Designing a minibinder against eIF5A-2

The binder covers a patch of eukaryotic translation initiation factor 5A-2 (eIF5A-2) made of several strands, the end of a helix and nearby loops. Acidic side chains lie there beside hydrophobic ones and exposed backbone. The 65-residue minibinder faces this surface with its first and third helices.

Target sequence: MSDDEHHFEASESGASKTYPQSAGNIRKGGHIVIKNRPCKVVEVSTSKTGKHGHAKCHFVAIDIFTAKKLEDIVPSSHNCDVPHVNRVDYQLIDITEDGFVSLLTDSGGTKDDLKLPTDDGLTAQMRLGFDEGKDIVVSVMSSMGEEQICAVKEVGGGK

Starting binder: SLQRRIRDLLSEHRAVARRLRQIFDRGEYRQLGFRSREEYERYHKAVVRAYQARIRALLEALRAQ

Predicted structure:
């Protein structure tokens, strides 16, 4: 049955959360999965171990959601998992009393499932701007099934 | 559609709020008959809250569909 060989389920046909990349190709500012966490690389150093010159990469990275530092040492030729990281801007429509937000999507729909960020500075900026009726845009970072508001900006705000 | 109404109302809300801020920043609120910064800020806040209430009503209607 040749048709069975090409059957794709929607979850399999484009839903990959990560892709492989050799450790040697991952640079500062890139991303890497460490301990099942999506991380942004803040330092990469390469060293040889032993007299045979086999290179290893030492990654220092920050979990993009928790901000915790994670490290890994991987042979330069080995594949690492690199997470797909998406950053989408949304217009802020509403903040509820229990700390949920309503966001306007580009398609004209609404996204209602996020809470205010844990960063007190971002939350304060959102609340103050919302209360003043400012045009607030939030950036939502998503990776490996998680989402968080990671940035806040005012659009068209004159100074 | 409700989605379109929300977008239009949000756009109007932003334009009005921006103009009210410009009036405040330029000191022009006295030309409109406001006696103090505090009186104008209360007016500004009331206008913003009115738009927010209208937008919330549309959001609730959209979720009920």
């Amino acid at each position: 049955m040749s048709d069975d060989e090409h059957h794709f389920e929607a979850s399999e046909s484009g839903a990959s959360k990560t892709y492989p990349q050799s450790a040697g190709n991952i640079r500062k500012g890139g991303h890497i999965v460490i301990k099942n966490r999506p991380c942004k690389v803040v330092e990469v150093s390469t060293s040889k171990t032993g007299k045979h010159g086999h290179a290893k990469c030492h990654f220092v990275a920050i979990d993009i959601f928790t901000a915790k530092k994670l490290e890994d040492i991987v042979p330069s030729s080995h594949n690492c998992d690199v997470p797909h990281v998406n950053r989408v801007d949304y217009q802020l429509i509403d903040i509820t009393e229990d700390g949920f937000v309503s966001l306007l999507t580009d398609s004209g729909g609404t996204k209602d499932d996020l809470k205010l960020p844990t960063d007190d500075g971002l939350t304060a900026q959102m609340r103050l701007g919302f209360d003043e009726g400012k045009d607030i845009v939030v950036s939502v970072m998503s990776s490996m099934g998680e989402e968080q508001i990671c940035a806040v900006k005012e659009v068209g705000g004159g100074k | 559609s409700l989605q379109r109404r929300i977008r239009d109302l949000l756009s109007e809300h932003r334009a009005v709020a921006r103009r009210l801020r410009q009036i405040f920043d330029r000191g022009e609120y006295r030309q409109l008959g406001f006696r103090s910064r505090e009186e104008y800020e209360r007016y500004h806040k009331a206008v913003v809250r009115a738009y927010q209430a209208r937008i919330r009503a549309l959001l609730e209607a959209l979720r009920a569909q």

All structures and effects on binding described here are computed predictions, not laboratory measurements. Each mutant is made from the running best, initially the starting binder, and compared with it.

Problem 1. Binder Arg56, on helix 3, forms a salt bridge with target Asp94 and a hydrogen bond to the backbone of target Ile95. What does R56E do?

Solution. The mutant is a far poorer predicted binder, and the model cannot place it reliably. Glutamate probably repels Asp94, and its side chain cannot donate the hydrogen bond.

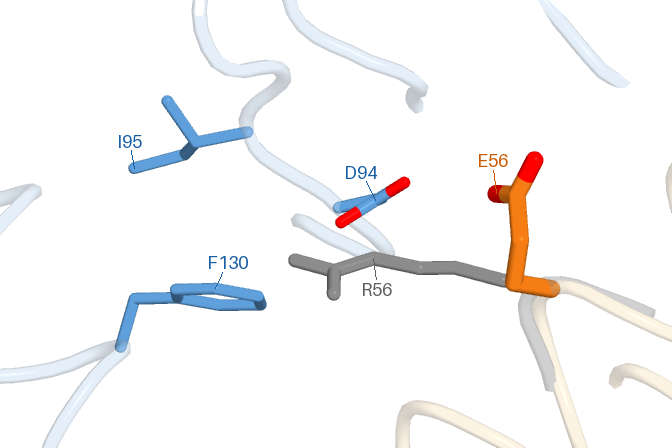
R56E laid onto the earlier design's pose near target Asp94, Ile95 and Phe130, with the old side chain gray, the new one orange and target residues blue. Dashes in these pictures mark polar contacts in a single prediction; the discussion ignores those that don't recur across predictions.

Problem 2. Binder Leu62, on helix 3, only grazes target Thr110. How does L62Y fare?

Solution. It underperforms in silico. Tyrosine rests more fully against Thr110, so the contacts do not explain the decline.

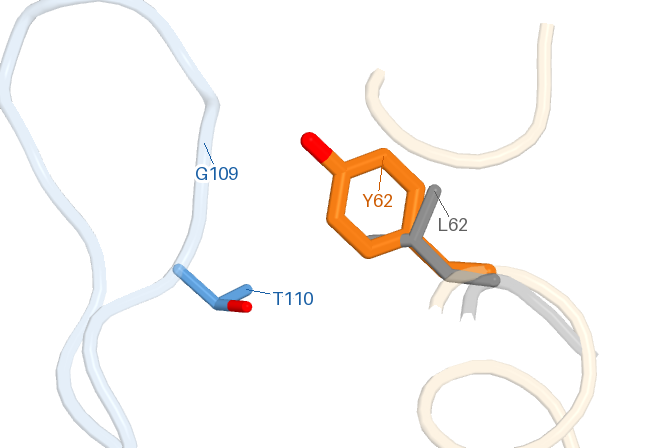
L62Y beside target Gly109 and Thr110.

Problem 3. Binder Phe24, on helix 1, has no consistent contact with the target. What follows from F24R?

Solution. This mutant comes out far ahead in the prediction and becomes the running best. Arg24 forms a salt bridge with target Glu132, the likely source of the gain. Elsewhere, binder Arg7 gains a hydrogen bond to the backbone of target Thr105, while binder Leu59 loses contact with target Thr110.

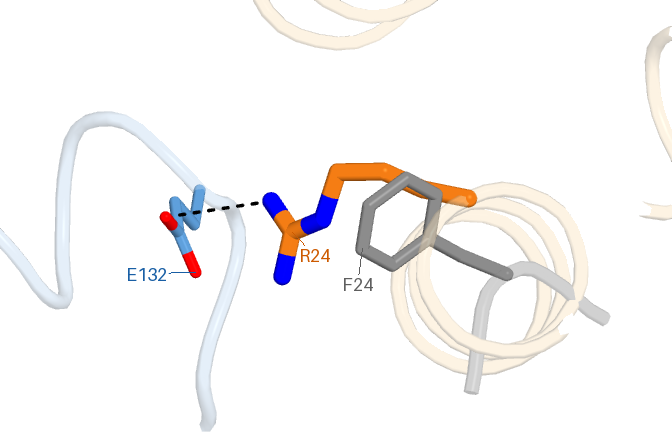
F24R beside target Glu132.

Problem 4. Binder Ala17, on helix 1, sits against target Gly133. What is the effect of A17G?

Solution. By the model, binding is much less likely. Gly17 only brushes target Glu132 and Gly133, although binder His13 now meets Gly133. Removing the methyl group probably loosens a close fit and makes the helix less stable.

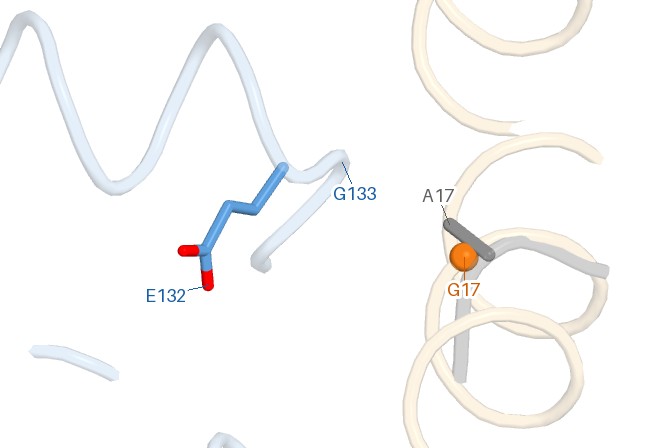
A17G near target Glu132 and Gly133.

Problem 5. Binder Arg56 engages target Asp94 and the Ile95 backbone. How does R56V compare?

Solution. It falls far behind in the prediction, with no dependable placement on the target. Valine is uncharged, which suggests that losing arginine's reach and polar contacts is costly even without repulsion.

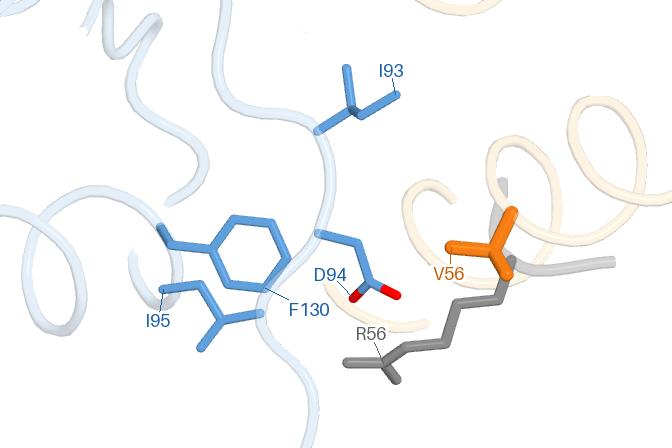
R56V with target Ile93, Asp94, Ile95 and Phe130.

Problem 6. Binder Arg24 pairs with target Glu132. What happens with R24Y?

Solution. The result is a poorer predicted binder. Tyr24 finds no lasting partner, though binder Leu59 now touches target Asp94. The missing salt bridge is the likely cost.

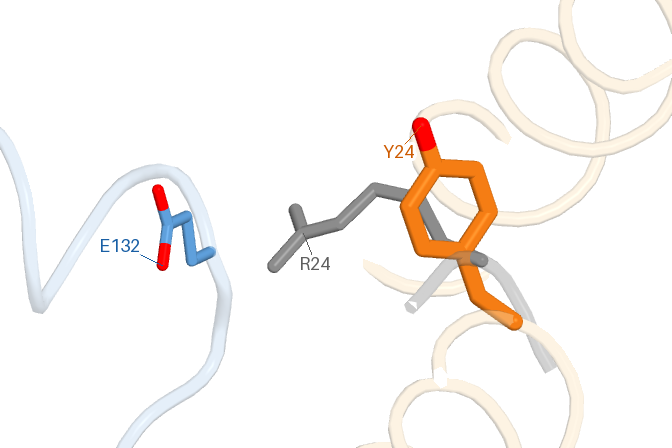
R24Y beside target Glu132.

Problem 7. Binder Arg56 reaches from helix 3 to target Asp94 and Ile95. What does R56P do?

Solution. The mutant underperforms severely in silico, and its position on the target is uncertain. Proline lacks arginine's charge and hydrogen bond donors, and it may also kink the helix.

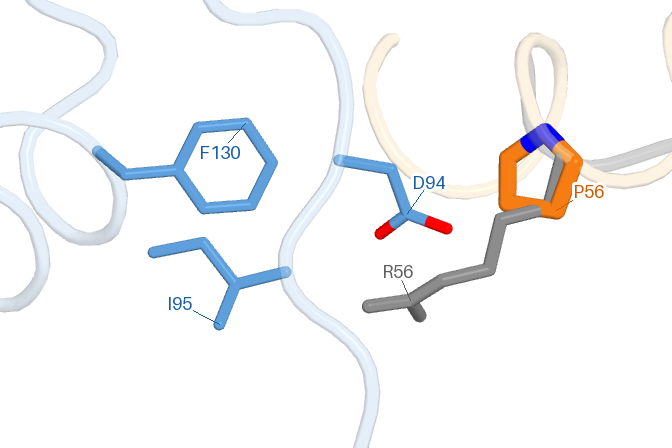
R56P near target Asp94, Ile95 and Phe130.

Problem 8. Binder Arg63, on helix 3, makes a hydrogen bond to target Ser102 and a salt bridge with target Asp112. How does R63A fare?

Solution. It is far less likely to bind, by the model. Alanine keeps neither contact, presumably leaving this end of the helix without a polar anchor.

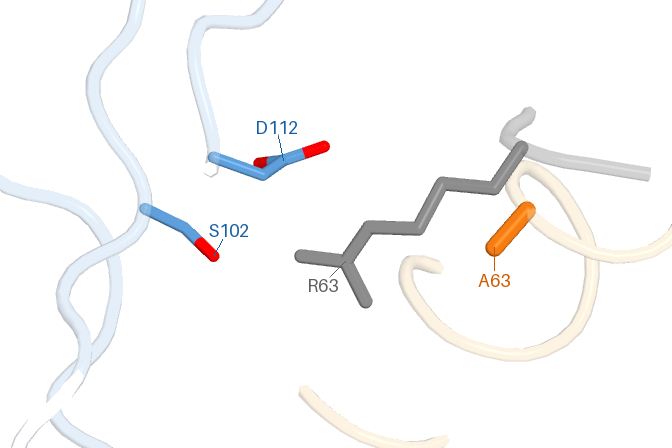
R63A with target Ser102 and Asp112.

Problem 9. Binder Arg7, on helix 1, hydrogen bonds to the backbone of target Thr105. What follows from R7L?

Solution. The prediction is about level, and the edit is not kept. Leu7 lies against target Leu104, so a hydrophobic contact may offset the lost bond, or neither may matter much.

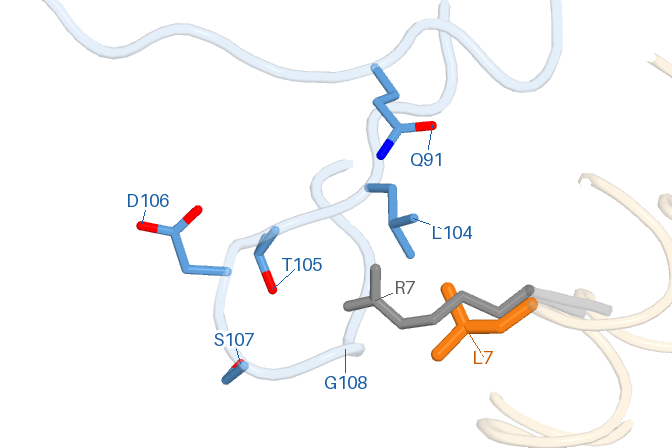
R7L near target Gln91 and the stretch from Leu104 to Gly108.

Problem 10. Binder Arg63 links target Ser102 and Asp112. What is the effect of R63H?

Solution. Predicted binding is about the same, and the running best keeps arginine. His63 touches Asp112 and hydrogen bonds to it, which may stand in for the salt bridge. Binder Arg18 also meets target Lys159, while binder Arg7 loses its bond to target Thr105.

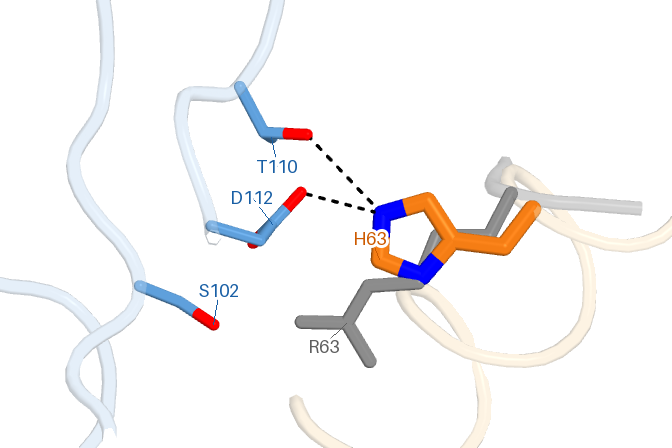
R63H with target Ser102, Thr110 and Asp112.

Problem 11. With binder Arg63 again contacting target Ser102 and Asp112, how does R63Y compare?

Solution. It comes out far behind in the prediction. Tyr63 hardly meets Asp112, binder Arg7 loses its bond to target Thr105, and binder Arg56 sits less snugly against target Asp94. The larger ring probably cannot position its polar group as histidine does.

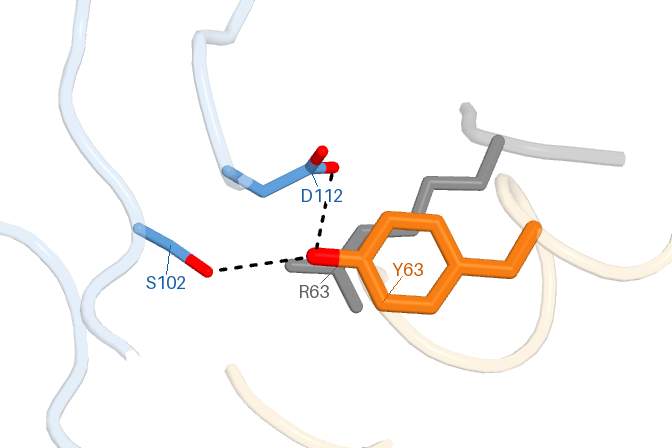
R63Y near target Ser102 and Asp112.

Problem 12. Binder Val48, on helix 3, rests against target Glu132. What happens with V48G?

Solution. This is a much poorer predicted binder, for which the model finds no convincing arrangement. Glycine likely leaves a gap at the interface and makes the helix more flexible.

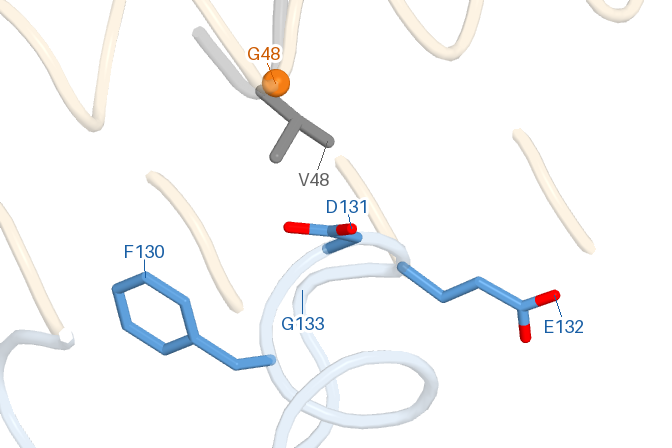
V48G with target Phe130, Asp131, Glu132 and Gly133.

Problem 13. Binder Arg21, on helix 1, lies along target Glu132 and Lys134 and hydrogen bonds to the Glu132 backbone. What does R21P do?

Solution. The model rates binding far less likely and gives no trustworthy placement. Lost contacts and a distorted helix could both contribute.

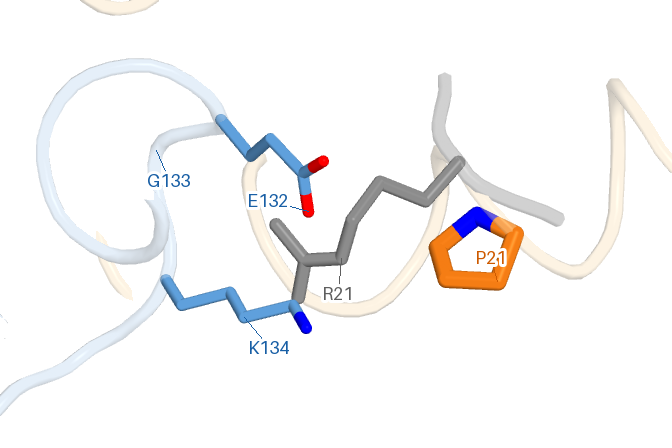
R21P near target Glu132, Gly133 and Lys134.

Problem 14. Binder Arg21 holds those same contacts with target Glu132 and Lys134. How does R21E fare?

Solution. It underperforms by a wide margin in silico, with its docking unresolved. Glutamate suits helices, so arginine's side chain itself appears to matter. An acid cannot donate the bond to the backbone and may repel Glu132.

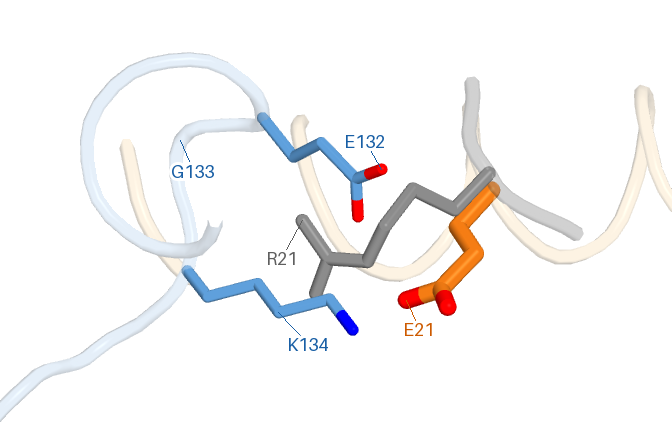
R21E with target Glu132, Gly133 and Lys134.

Problem 15. Binder Arg24 makes its salt bridge with target Glu132. What follows from R24H?

Solution. The mutant lands far behind in the prediction. His24 has no stable target contact, and binder Arg56 fits less closely against target Asp94, although binder Leu59 regains target Thr110. Shorter and mostly neutral, histidine seems no more able than phenylalanine or tyrosine to pair with Glu132.

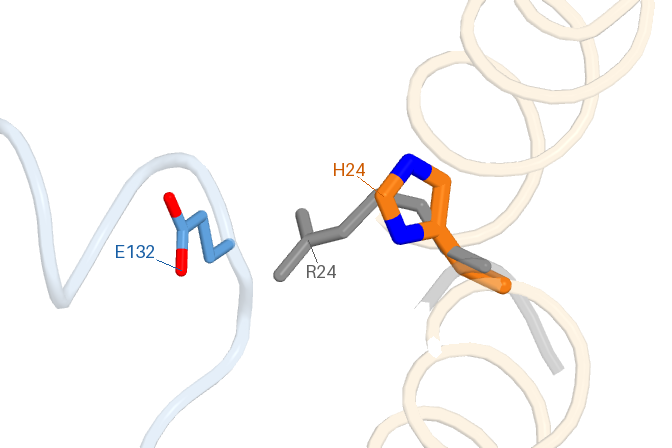
R24H beside target Glu132.

Problem 16. Binder Arg14, on helix 1, forms a salt bridge with target Asp135 and hydrogen bonds to target Gln91 and the Leu92 backbone. What is the effect of R14H?

Solution. It outperforms the running best in silico and takes its place. His14 gives up those polar bonds and nestles against target Lys134 and Asp135, while binder Leu10 gains contact with target Gln91. A compact ring may let the helix seat better, though the contacts alone do not settle the reason.

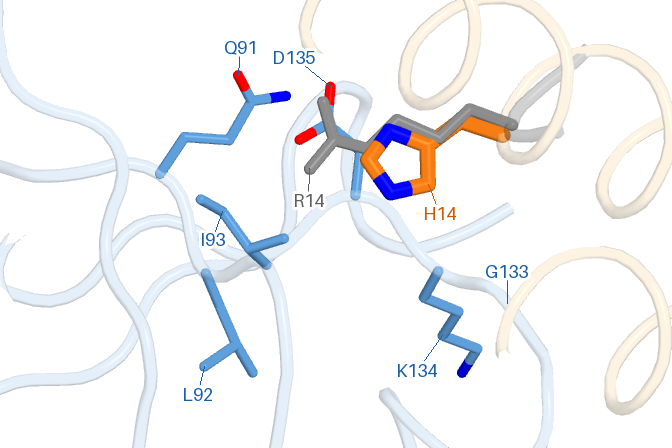
R14H among target Gln91 to Ile93 and Gly133 to Asp135.

Problem 17. Binder Leu10, on helix 1, touches target Gln91 and Ile93. How does L10F compare?

Solution. The mutant is a poorer predicted binder, so leucine stays. Phe10 keeps both contacts and adds target Leu92, and binder His14 gains a hydrogen bond to the backbone of target Lys134. These additions do not explain the decline, though the ring may be too bulky here.

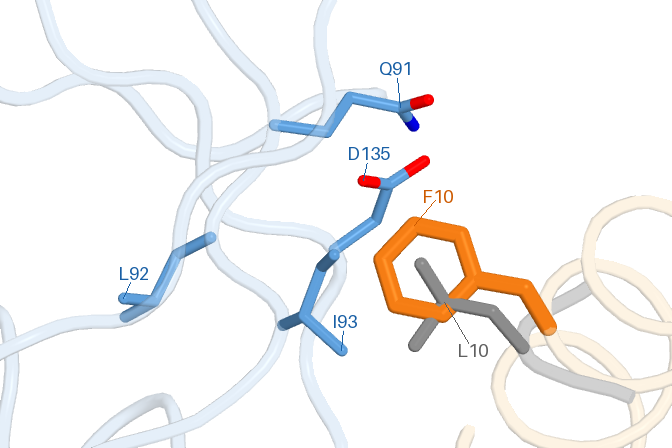
L10F with target Gln91, Leu92, Ile93 and Asp135.

The best design of the series carries F24R+R14H. It is a far better predicted binder than the start, and its interface is modelled with confidence.

Final binder: SLQRRIRDLLSEHHAVARRLRQIRDRGEYRQLGFRSREEYERYHKAVVRAYQARIRALLEALRAQ

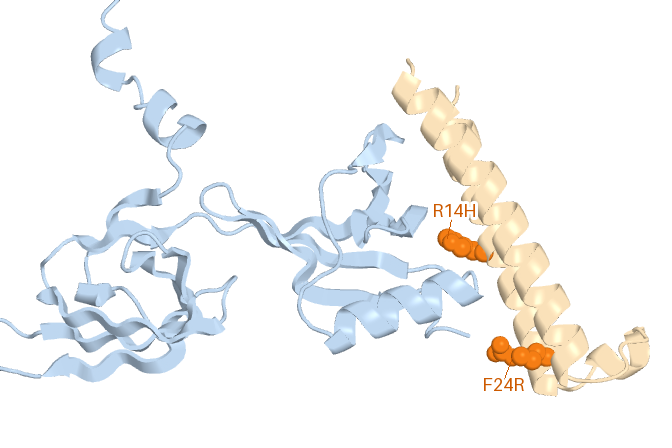
The final complex, with the target pale blue, the binder pale orange and the side chains of F24R+R14H as orange spheres.

The predictions favor a binder that meets this target's acids and exposed backbone with long, positive side chains. Binder Arg21 and Arg24 engage the backbone and side chain of target Glu132, and binder Arg56 engages target Asp94 and Ile95. Binder position 63 needs a side chain that can bond to target Asp112, with arginine and histidine about equal. At binder position 14, however, histidine against the target's Lys134 and Asp135 is preferred to a salt-bridging arginine.

Between these anchors, the predictions favor modest hydrophobic side chains: binder Leu10 against target Ile93, and binder Ala17 and Val48 against target Gly133. Binder Gln3, Arg18, Gln52 and Leu59 also meet the target, at Gly108, Lys159, Phe130 and Ile93 respectively, but no mutant tests them.

On the binder, the predictions argue against acids or proline at 21 and 56, valine at 56, glycine at 17 and 48, and alanine or tyrosine at 63. They also disfavor the aromatic rings tried at 10, 24 and 62, even where a ring adds contact with the target.